A binder for this site on a bacterial flavin reductase has to solve a mixed chemical problem. The surface offers the edge of a beta strand, whose backbone can take hydrogen bonds, beside a spread of greasy side chains and loops dotted with charge. Covering the greasy part means displacing water, so any polar group buried along the way needs a new partner.

The target sequence is: MGCFATGITIVTAIDGQGVPVGLTANSFTSVSLDPPLLLVCIANGAGTAPVLRSAERFGVNVLQIGQQPASNRFAGKGEDRFAATAWAPGETGVPLLDGSLVSFECTRHAVHEAGDHFILVGNVVRAQFEPRRDPLLYFRGKYRRLHFA

The starting design, a 69-residue minibinder, is: GPRRTITIDLRGNGRLAFLALLMFLFFNYGFDDFHSFFFSALAGLSPEEREEFLEHFREFMRRREEEDQ

In the starting model, the binder's strand pairs with target Val125, Ala127 and Phe129, while its first helix lies across target Leu33, Phe104 and their neighbors. Every structure and outcome here comes from computation, and none has been measured. Each variant is built on the best design so far and compared with it, and all swaps are in the binder.

## Positions 18 and 30

Swapping phenylalanine 18 to histidine and glycine 30 to phenylalanine is predicted to lower affinity sharply. Phe18 rests on target Pro36, Phe104 and Val124, while Gly30 has no lasting contact. The variant cannot be placed reliably on the target. A polar ring may suit that greasy patch poorly, or the loop may need glycine's flexibility.

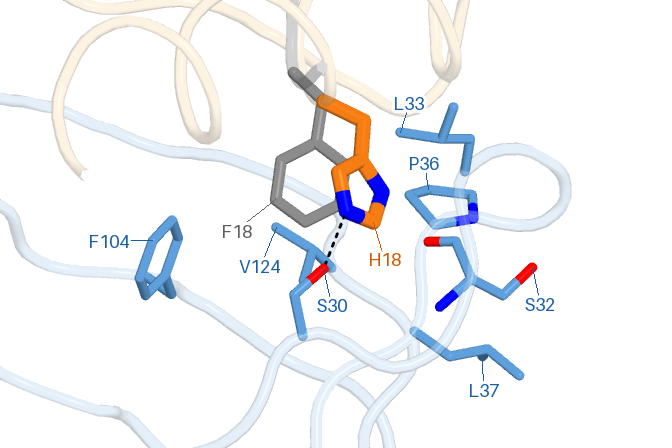
Phenylalanine 18 to histidine near target Pro36, Phe104 and Val124, with the old side chain gray, the new one orange and the target's residues blue. Throughout, dashed lines are the polar contacts of just the one model drawn; a bond that most other predictions lack is treated as absent in the text.

## Positions 8 and 37

With isoleucine 8 to leucine and phenylalanine 37 to lysine, predicted binding surpasses that of the starting design. Leu8 keeps the backbone hydrogen bond to target Ala127. Phe37 lay along target Ser30 through Leu33, whereas Lys37 only grazes Val31. Binder Tyr29 also gains a hydrogen bond to the backbone of target Pro131. These contacts do not clearly explain the gain, and both swaps are carried forward.

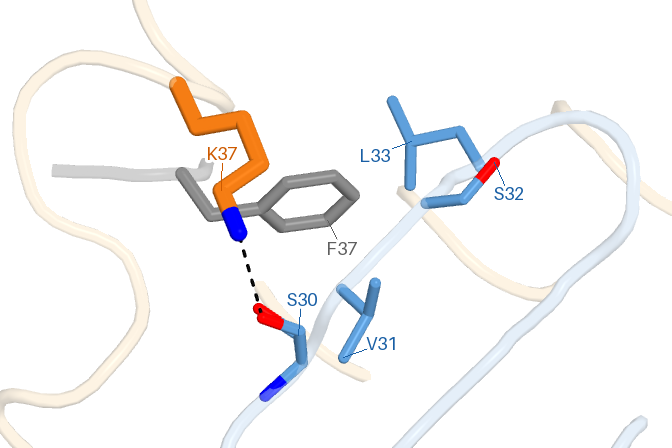
Phenylalanine 37 to lysine beside target Ser30, Val31, Ser32 and Leu33.

## Positions 8 and 10

Change leucine 8 to alanine and leucine 10 to tyrosine, and recognition of the target is expected to deteriorate badly. Both leucines make backbone bonds to the target's strand, and Leu10 also nestles against target Val124 and Val125. No convincing complex emerges. Alanine may leave a gap, or tyrosine may crowd the valines.

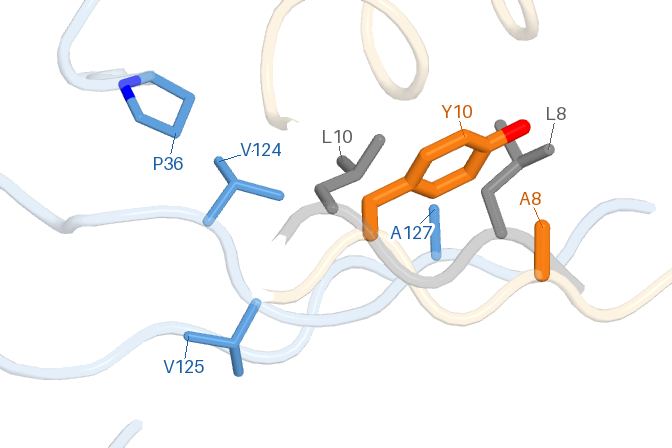
Leucine 8 to alanine and leucine 10 to tyrosine near target Val124, Val125 and Ala127.

## Position 37

Lysine 37 to tyrosine makes for an essentially unchanged binder in the prediction. The ring settles on target Leu33, replacing the lysine's light touch on Val31. That it brings no benefit suggests this spot on the second helix contributes little through packing. Lys37 stays.

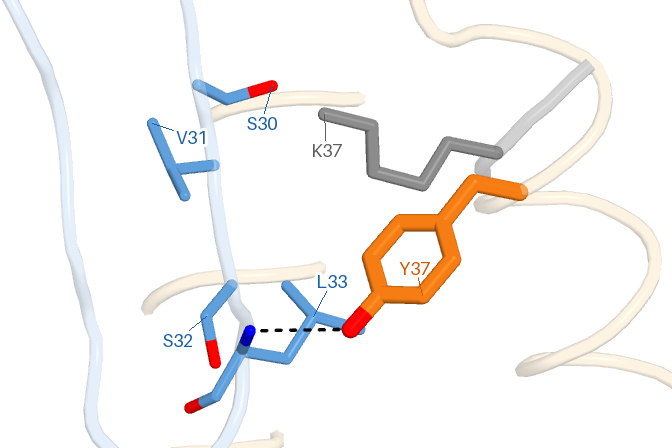
Lysine 37 to tyrosine beside target Val31 and Leu33.

## Positions 6 and 19

The variant with isoleucine 6 to glutamine and leucine 19 to valine is modelled as far weaker in affinity. Ile6 bonds to the backbone of target Phe129 and covers both that residue and Pro131, while Leu19 meets target Leu33. The new binding position is uncertain. Either a polar amide on a greasy surface or a shortened helix side chain could be responsible.

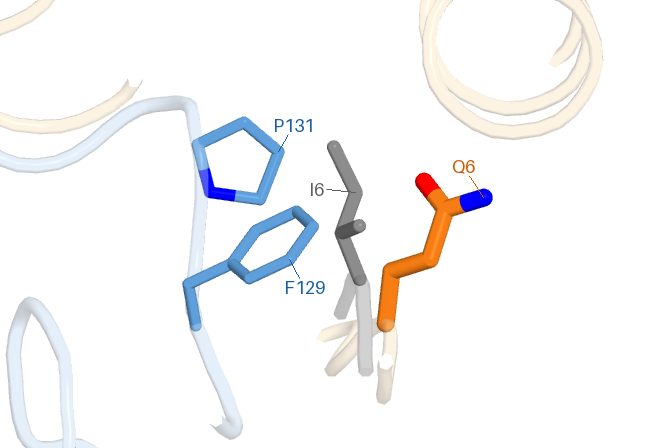
Isoleucine 6 to glutamine near target Phe129 and Pro131.

## Positions 18 and 21

After phenylalanine 18 to isoleucine and leucine 21 to isoleucine, predicted binding trails the best design so far by a wide margin. Phe18 had been covering target Leu33, Pro36 and Val124, and Leu21 target Phe104 and Phe129. No dependable arrangement survives, although both replacements are hydrophobic. Shape probably matters, and isoleucine's branch next to the backbone also suits a helix less well than leucine does.

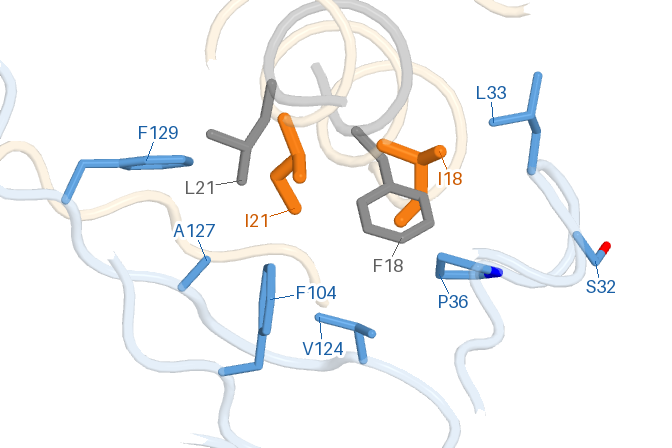
Phenylalanine 18 to isoleucine and leucine 21 to isoleucine near target Leu33, Pro36, Phe104, Val124 and Phe129.

## Position 18

Should phenylalanine 18 to valine be made alone, modelled recognition deteriorates severely. Again there is no trustworthy complex, and this time a single swap is enough. Valine probably cannot span target Leu33, Pro36 and Val124. A need for a large, nonpolar ring would fit the histidine and isoleucine variants too.

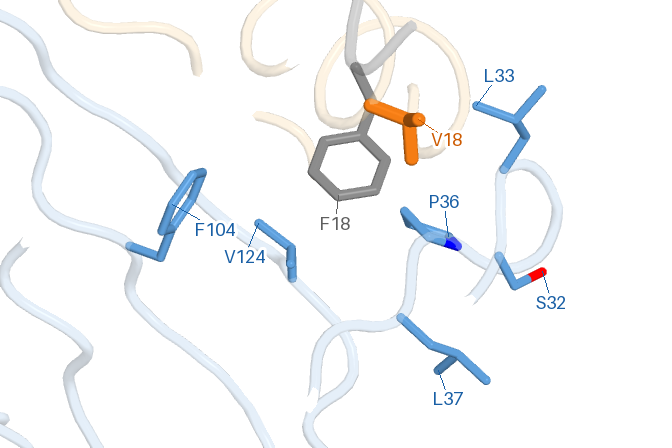
Phenylalanine 18 to valine near target Leu33, Pro36 and Val124.

## Positions 15 and 34

Arginine 15 to leucine with phenylalanine 34 to aspartate makes for a worse predicted binder. Leu15 still touches target Leu33 and Asp34, but has no positive charge to offer that acid. The binder's new aspartate gives up the ring's contact with target Ser30, although binder Asp32 and Lys37 gain hydrogen bonds there. Lost charge attraction or lost packing could account for the drop.

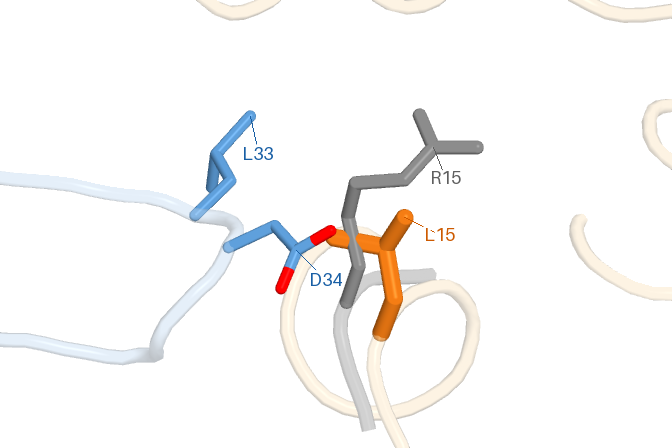
Arginine 15 to leucine beside target Leu33 and Asp34.

## Positions 21 and 22

Swapping leucine 21 to lysine and leucine 22 to glutamate is predicted to cut affinity steeply. Leu21 sits on target Phe104 and Phe129, and Leu22 on target Phe28 and Ser30. The variant finds no well-defined position, probably because charges are costly to strip of water and press against aromatic rings.

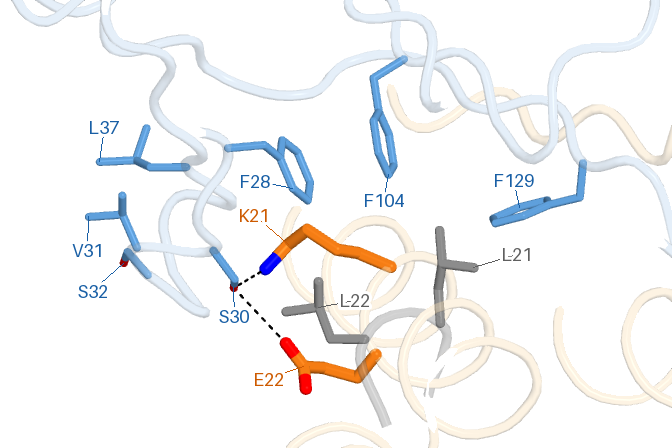
Leucine 21 to lysine and leucine 22 to glutamate near target Phe28, Ser30, Phe104 and Phe129.

## Position 29

With tyrosine 29 to phenylalanine, computed binding exceeds that of the best design so far. The ring loses its hydroxyl, and hydrogen bonds to the backbone of target Pro131 and Arg133 disappear. It keeps target Leu101, Pro135 and Leu146 and adds Asp134 and Phe148, while binder Arg64 picks up a bond to the Arg133 backbone. A wholly nonpolar ring seems to settle better into this mostly greasy pocket. Phe29 is carried forward.

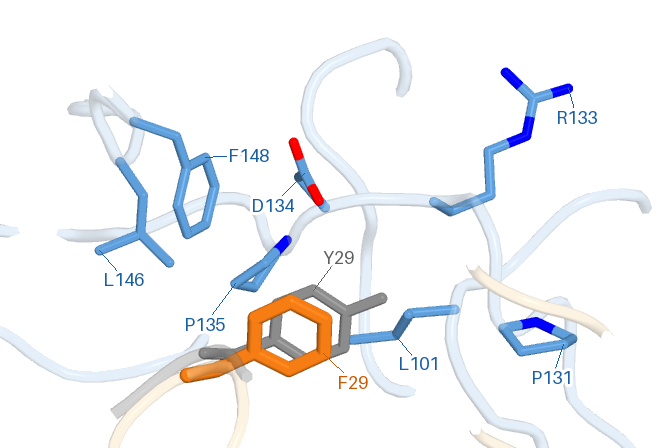
Tyrosine 29 to phenylalanine among target Leu101, Pro135, Leu146 and Phe148.

## Positions 8 and 11

Change leucine 8 to lysine and arginine 11 to glutamine, and predicted recognition falls off sharply. The backbone bond to target Ala127 holds, and Gln11 still meets target Val125. However, Lys8 lacks the leucine's contact with target Phe129, binder Ile6 loses that ring too, and binder Phe29 slips from target Asp134 and Phe148. A charge at position 8 may unsettle the packing, though the glutamine could share the blame.

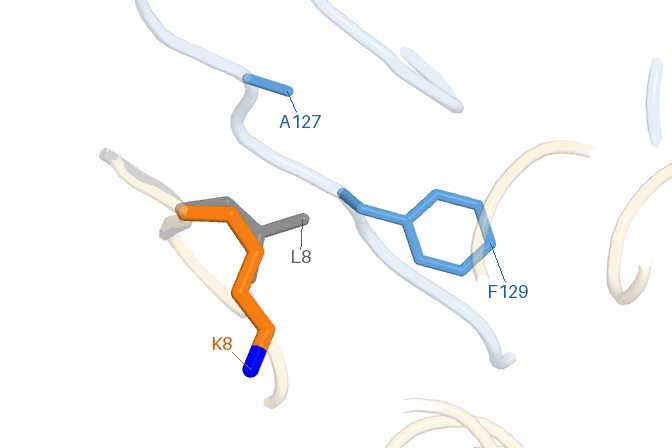
Leucine 8 to lysine near target Ala127 and Phe129.

## Positions 4 and 7

Arginine 4 to tyrosine with threonine 7 to isoleucine makes for a better binder in the model. Arg4 sat close to another positive charge, target Arg132, and Tyr4 now lies against that residue. Thr7 rested on target Arg126, while Ile7 only brushes Arg126 through Gln128. Relief of repulsion is a plausible reason, but isoleucine also suits a strand, and neither swap is tested alone. Both are kept.

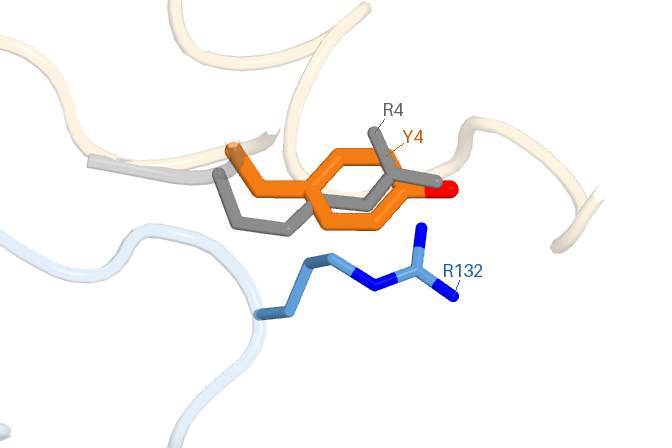
Arginine 4 to tyrosine beside target Arg132.

## Positions 24 and 32

The variant with phenylalanine 24 to proline and aspartate 32 to glycine has much lower predicted affinity. Phe24 covers target Phe129 and Pro131, and binder Asp32 hydrogen bonds to target Ser30. The model no longer settles on a complex. Proline is likely to disrupt the first helix as well as remove a ring, and glycine has no side chain to bond with.

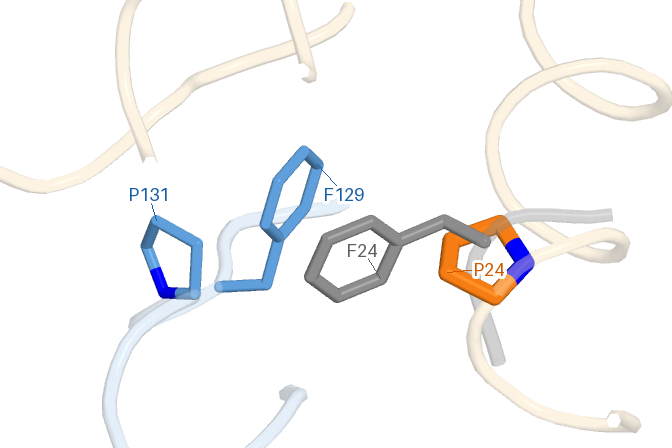
Phenylalanine 24 to proline near target Phe129 and Pro131.

## Position 60

After phenylalanine 60 to leucine, predicted binding lags far behind the best design so far. Leu60, on the third helix, still touches target Phe129, though binder Leu8 no longer does. Such modest contact changes hardly explain the size of the loss. The larger ring may brace the binder's side chains around that target residue.

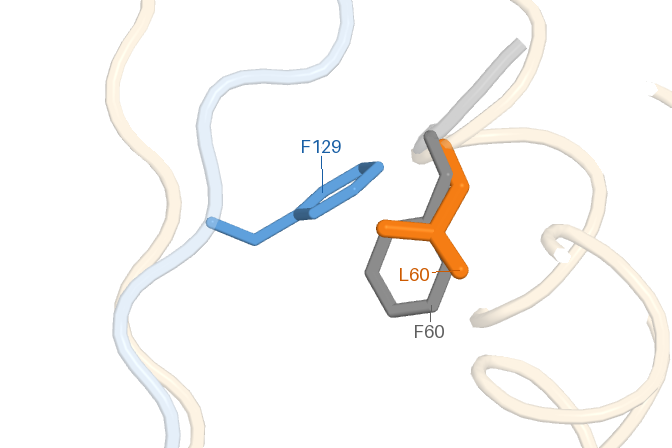
Phenylalanine 60 to leucine beside target Phe129.

## Position 66

Should glutamate 66 to alanine be made, recognition is expected to continue unaltered. This tail residue hydrogen bonds to target Arg132 through its own backbone, which alanine can do equally well. The swap is not carried forward.

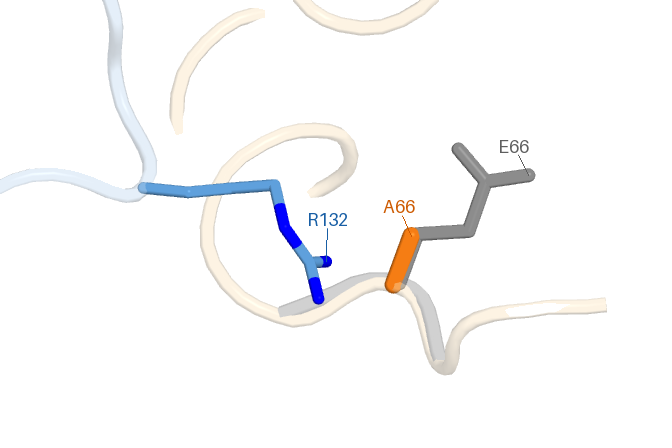
Glutamate 66 to alanine near target Arg132.

## Position 1

Glycine 1 to asparagine leaves the binder about as good in the prediction. Either residue only skims target Glu130, so the tip of the chain appears to matter little. Gly1 stays.

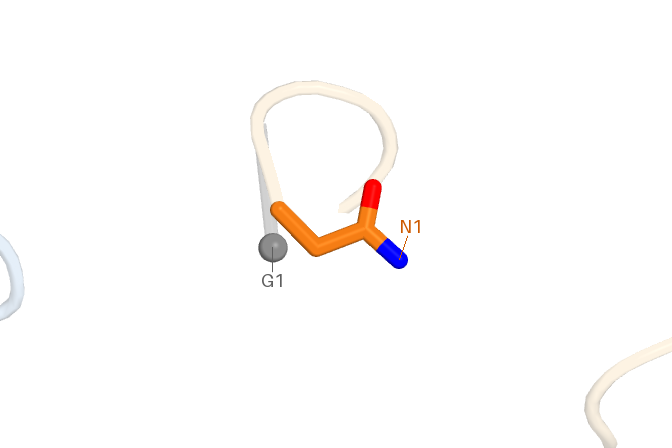
Glycine 1 to asparagine, with no target residue close enough to be drawn.

## Positions 6 and 36

Swapping isoleucine 6 to valine and serine 36 to aspartate is predicted to preserve affinity. Val6 keeps the backbone bond to target Phe129 and the packing on Phe129 and Pro131, so a slightly smaller greasy side chain seems sufficient. Neither residue at binder position 36 holds a contact with the target. Neither swap is adopted.

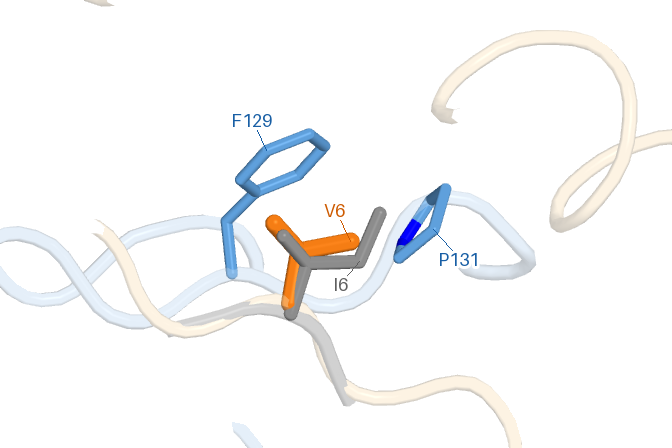
Isoleucine 6 to valine near target Phe129 and Pro131.

## Positions 8 and 38

With leucine 8 to phenylalanine and phenylalanine 38 to asparagine, modelled binding falls short of the best design so far. Phe8 keeps its backbone bond but leans on target Ala127 instead of Phe129. Asn38 scarcely reaches target Ser30 and Leu33, which Phe38 covered, and binder Leu25 loses target Phe28 and Val102. Crowding at position 8 or lost cover at 38 could explain the decline.

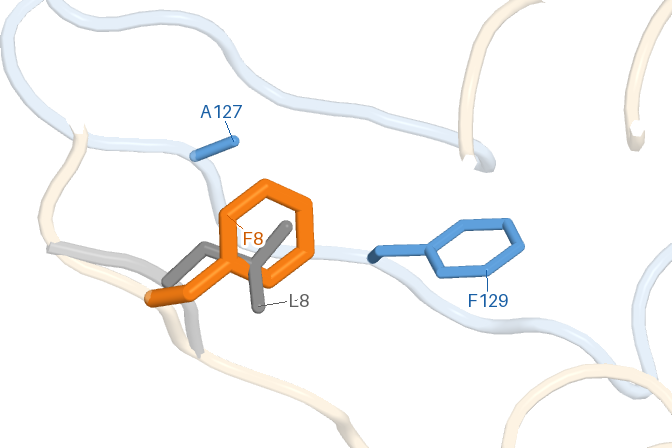
Leucine 8 to phenylalanine near target Ala127 and Phe129.

## What this target wants

The best design overall carries Tyr4, Ile7, Leu8, Phe29 and Lys37. It has a confidently modelled interface and is predicted to bind far better than the starting design.

Its sequence is: GPRYTIILDLRGNGRLAFLALLMFLFFNFGFDDFHSKFFSALAGLSPEEREEFLEHFREFMRRREEEDQ

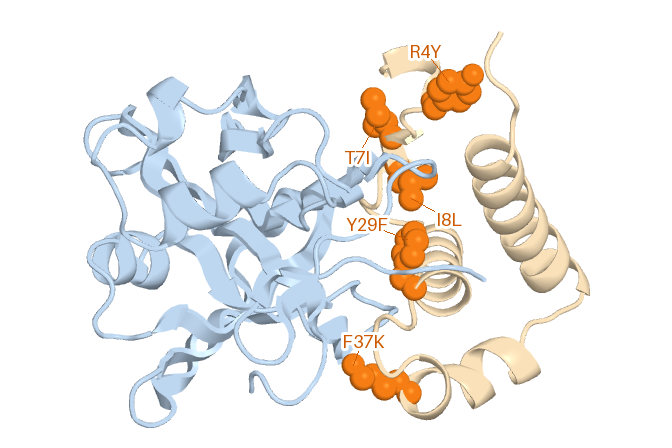
The whole final complex, with the target pale blue, the binder pale orange and the side chains that differ from the start as orange spheres.

The predictions favor a binder that pairs positions 6, 8 and 10 with the backbone of target Phe129, Ala127 and Val125, using medium-sized greasy side chains: isoleucine or valine at 6, and leucine at 8 and 10. Single swaps give the firmest evidence, and they favor phenylalanine at three binder positions: 18 over target Leu33, Pro36 and Val124, 29 among target Leu101, Pro135 and Leu146, and 60 against target Phe129. Paired swaps suggest keeping Leu21, Leu22 and Phe24 on the first helix, and placing an uncharged residue such as tyrosine at 4, beside target Arg132.

Binder positions 1, 36, 37 and 66 tolerate the changes tried. The predictions argue against shrinking the rings at 18 and 60 and, more tentatively, against putting charged or polar side chains on the greasy face or proline in the first helix.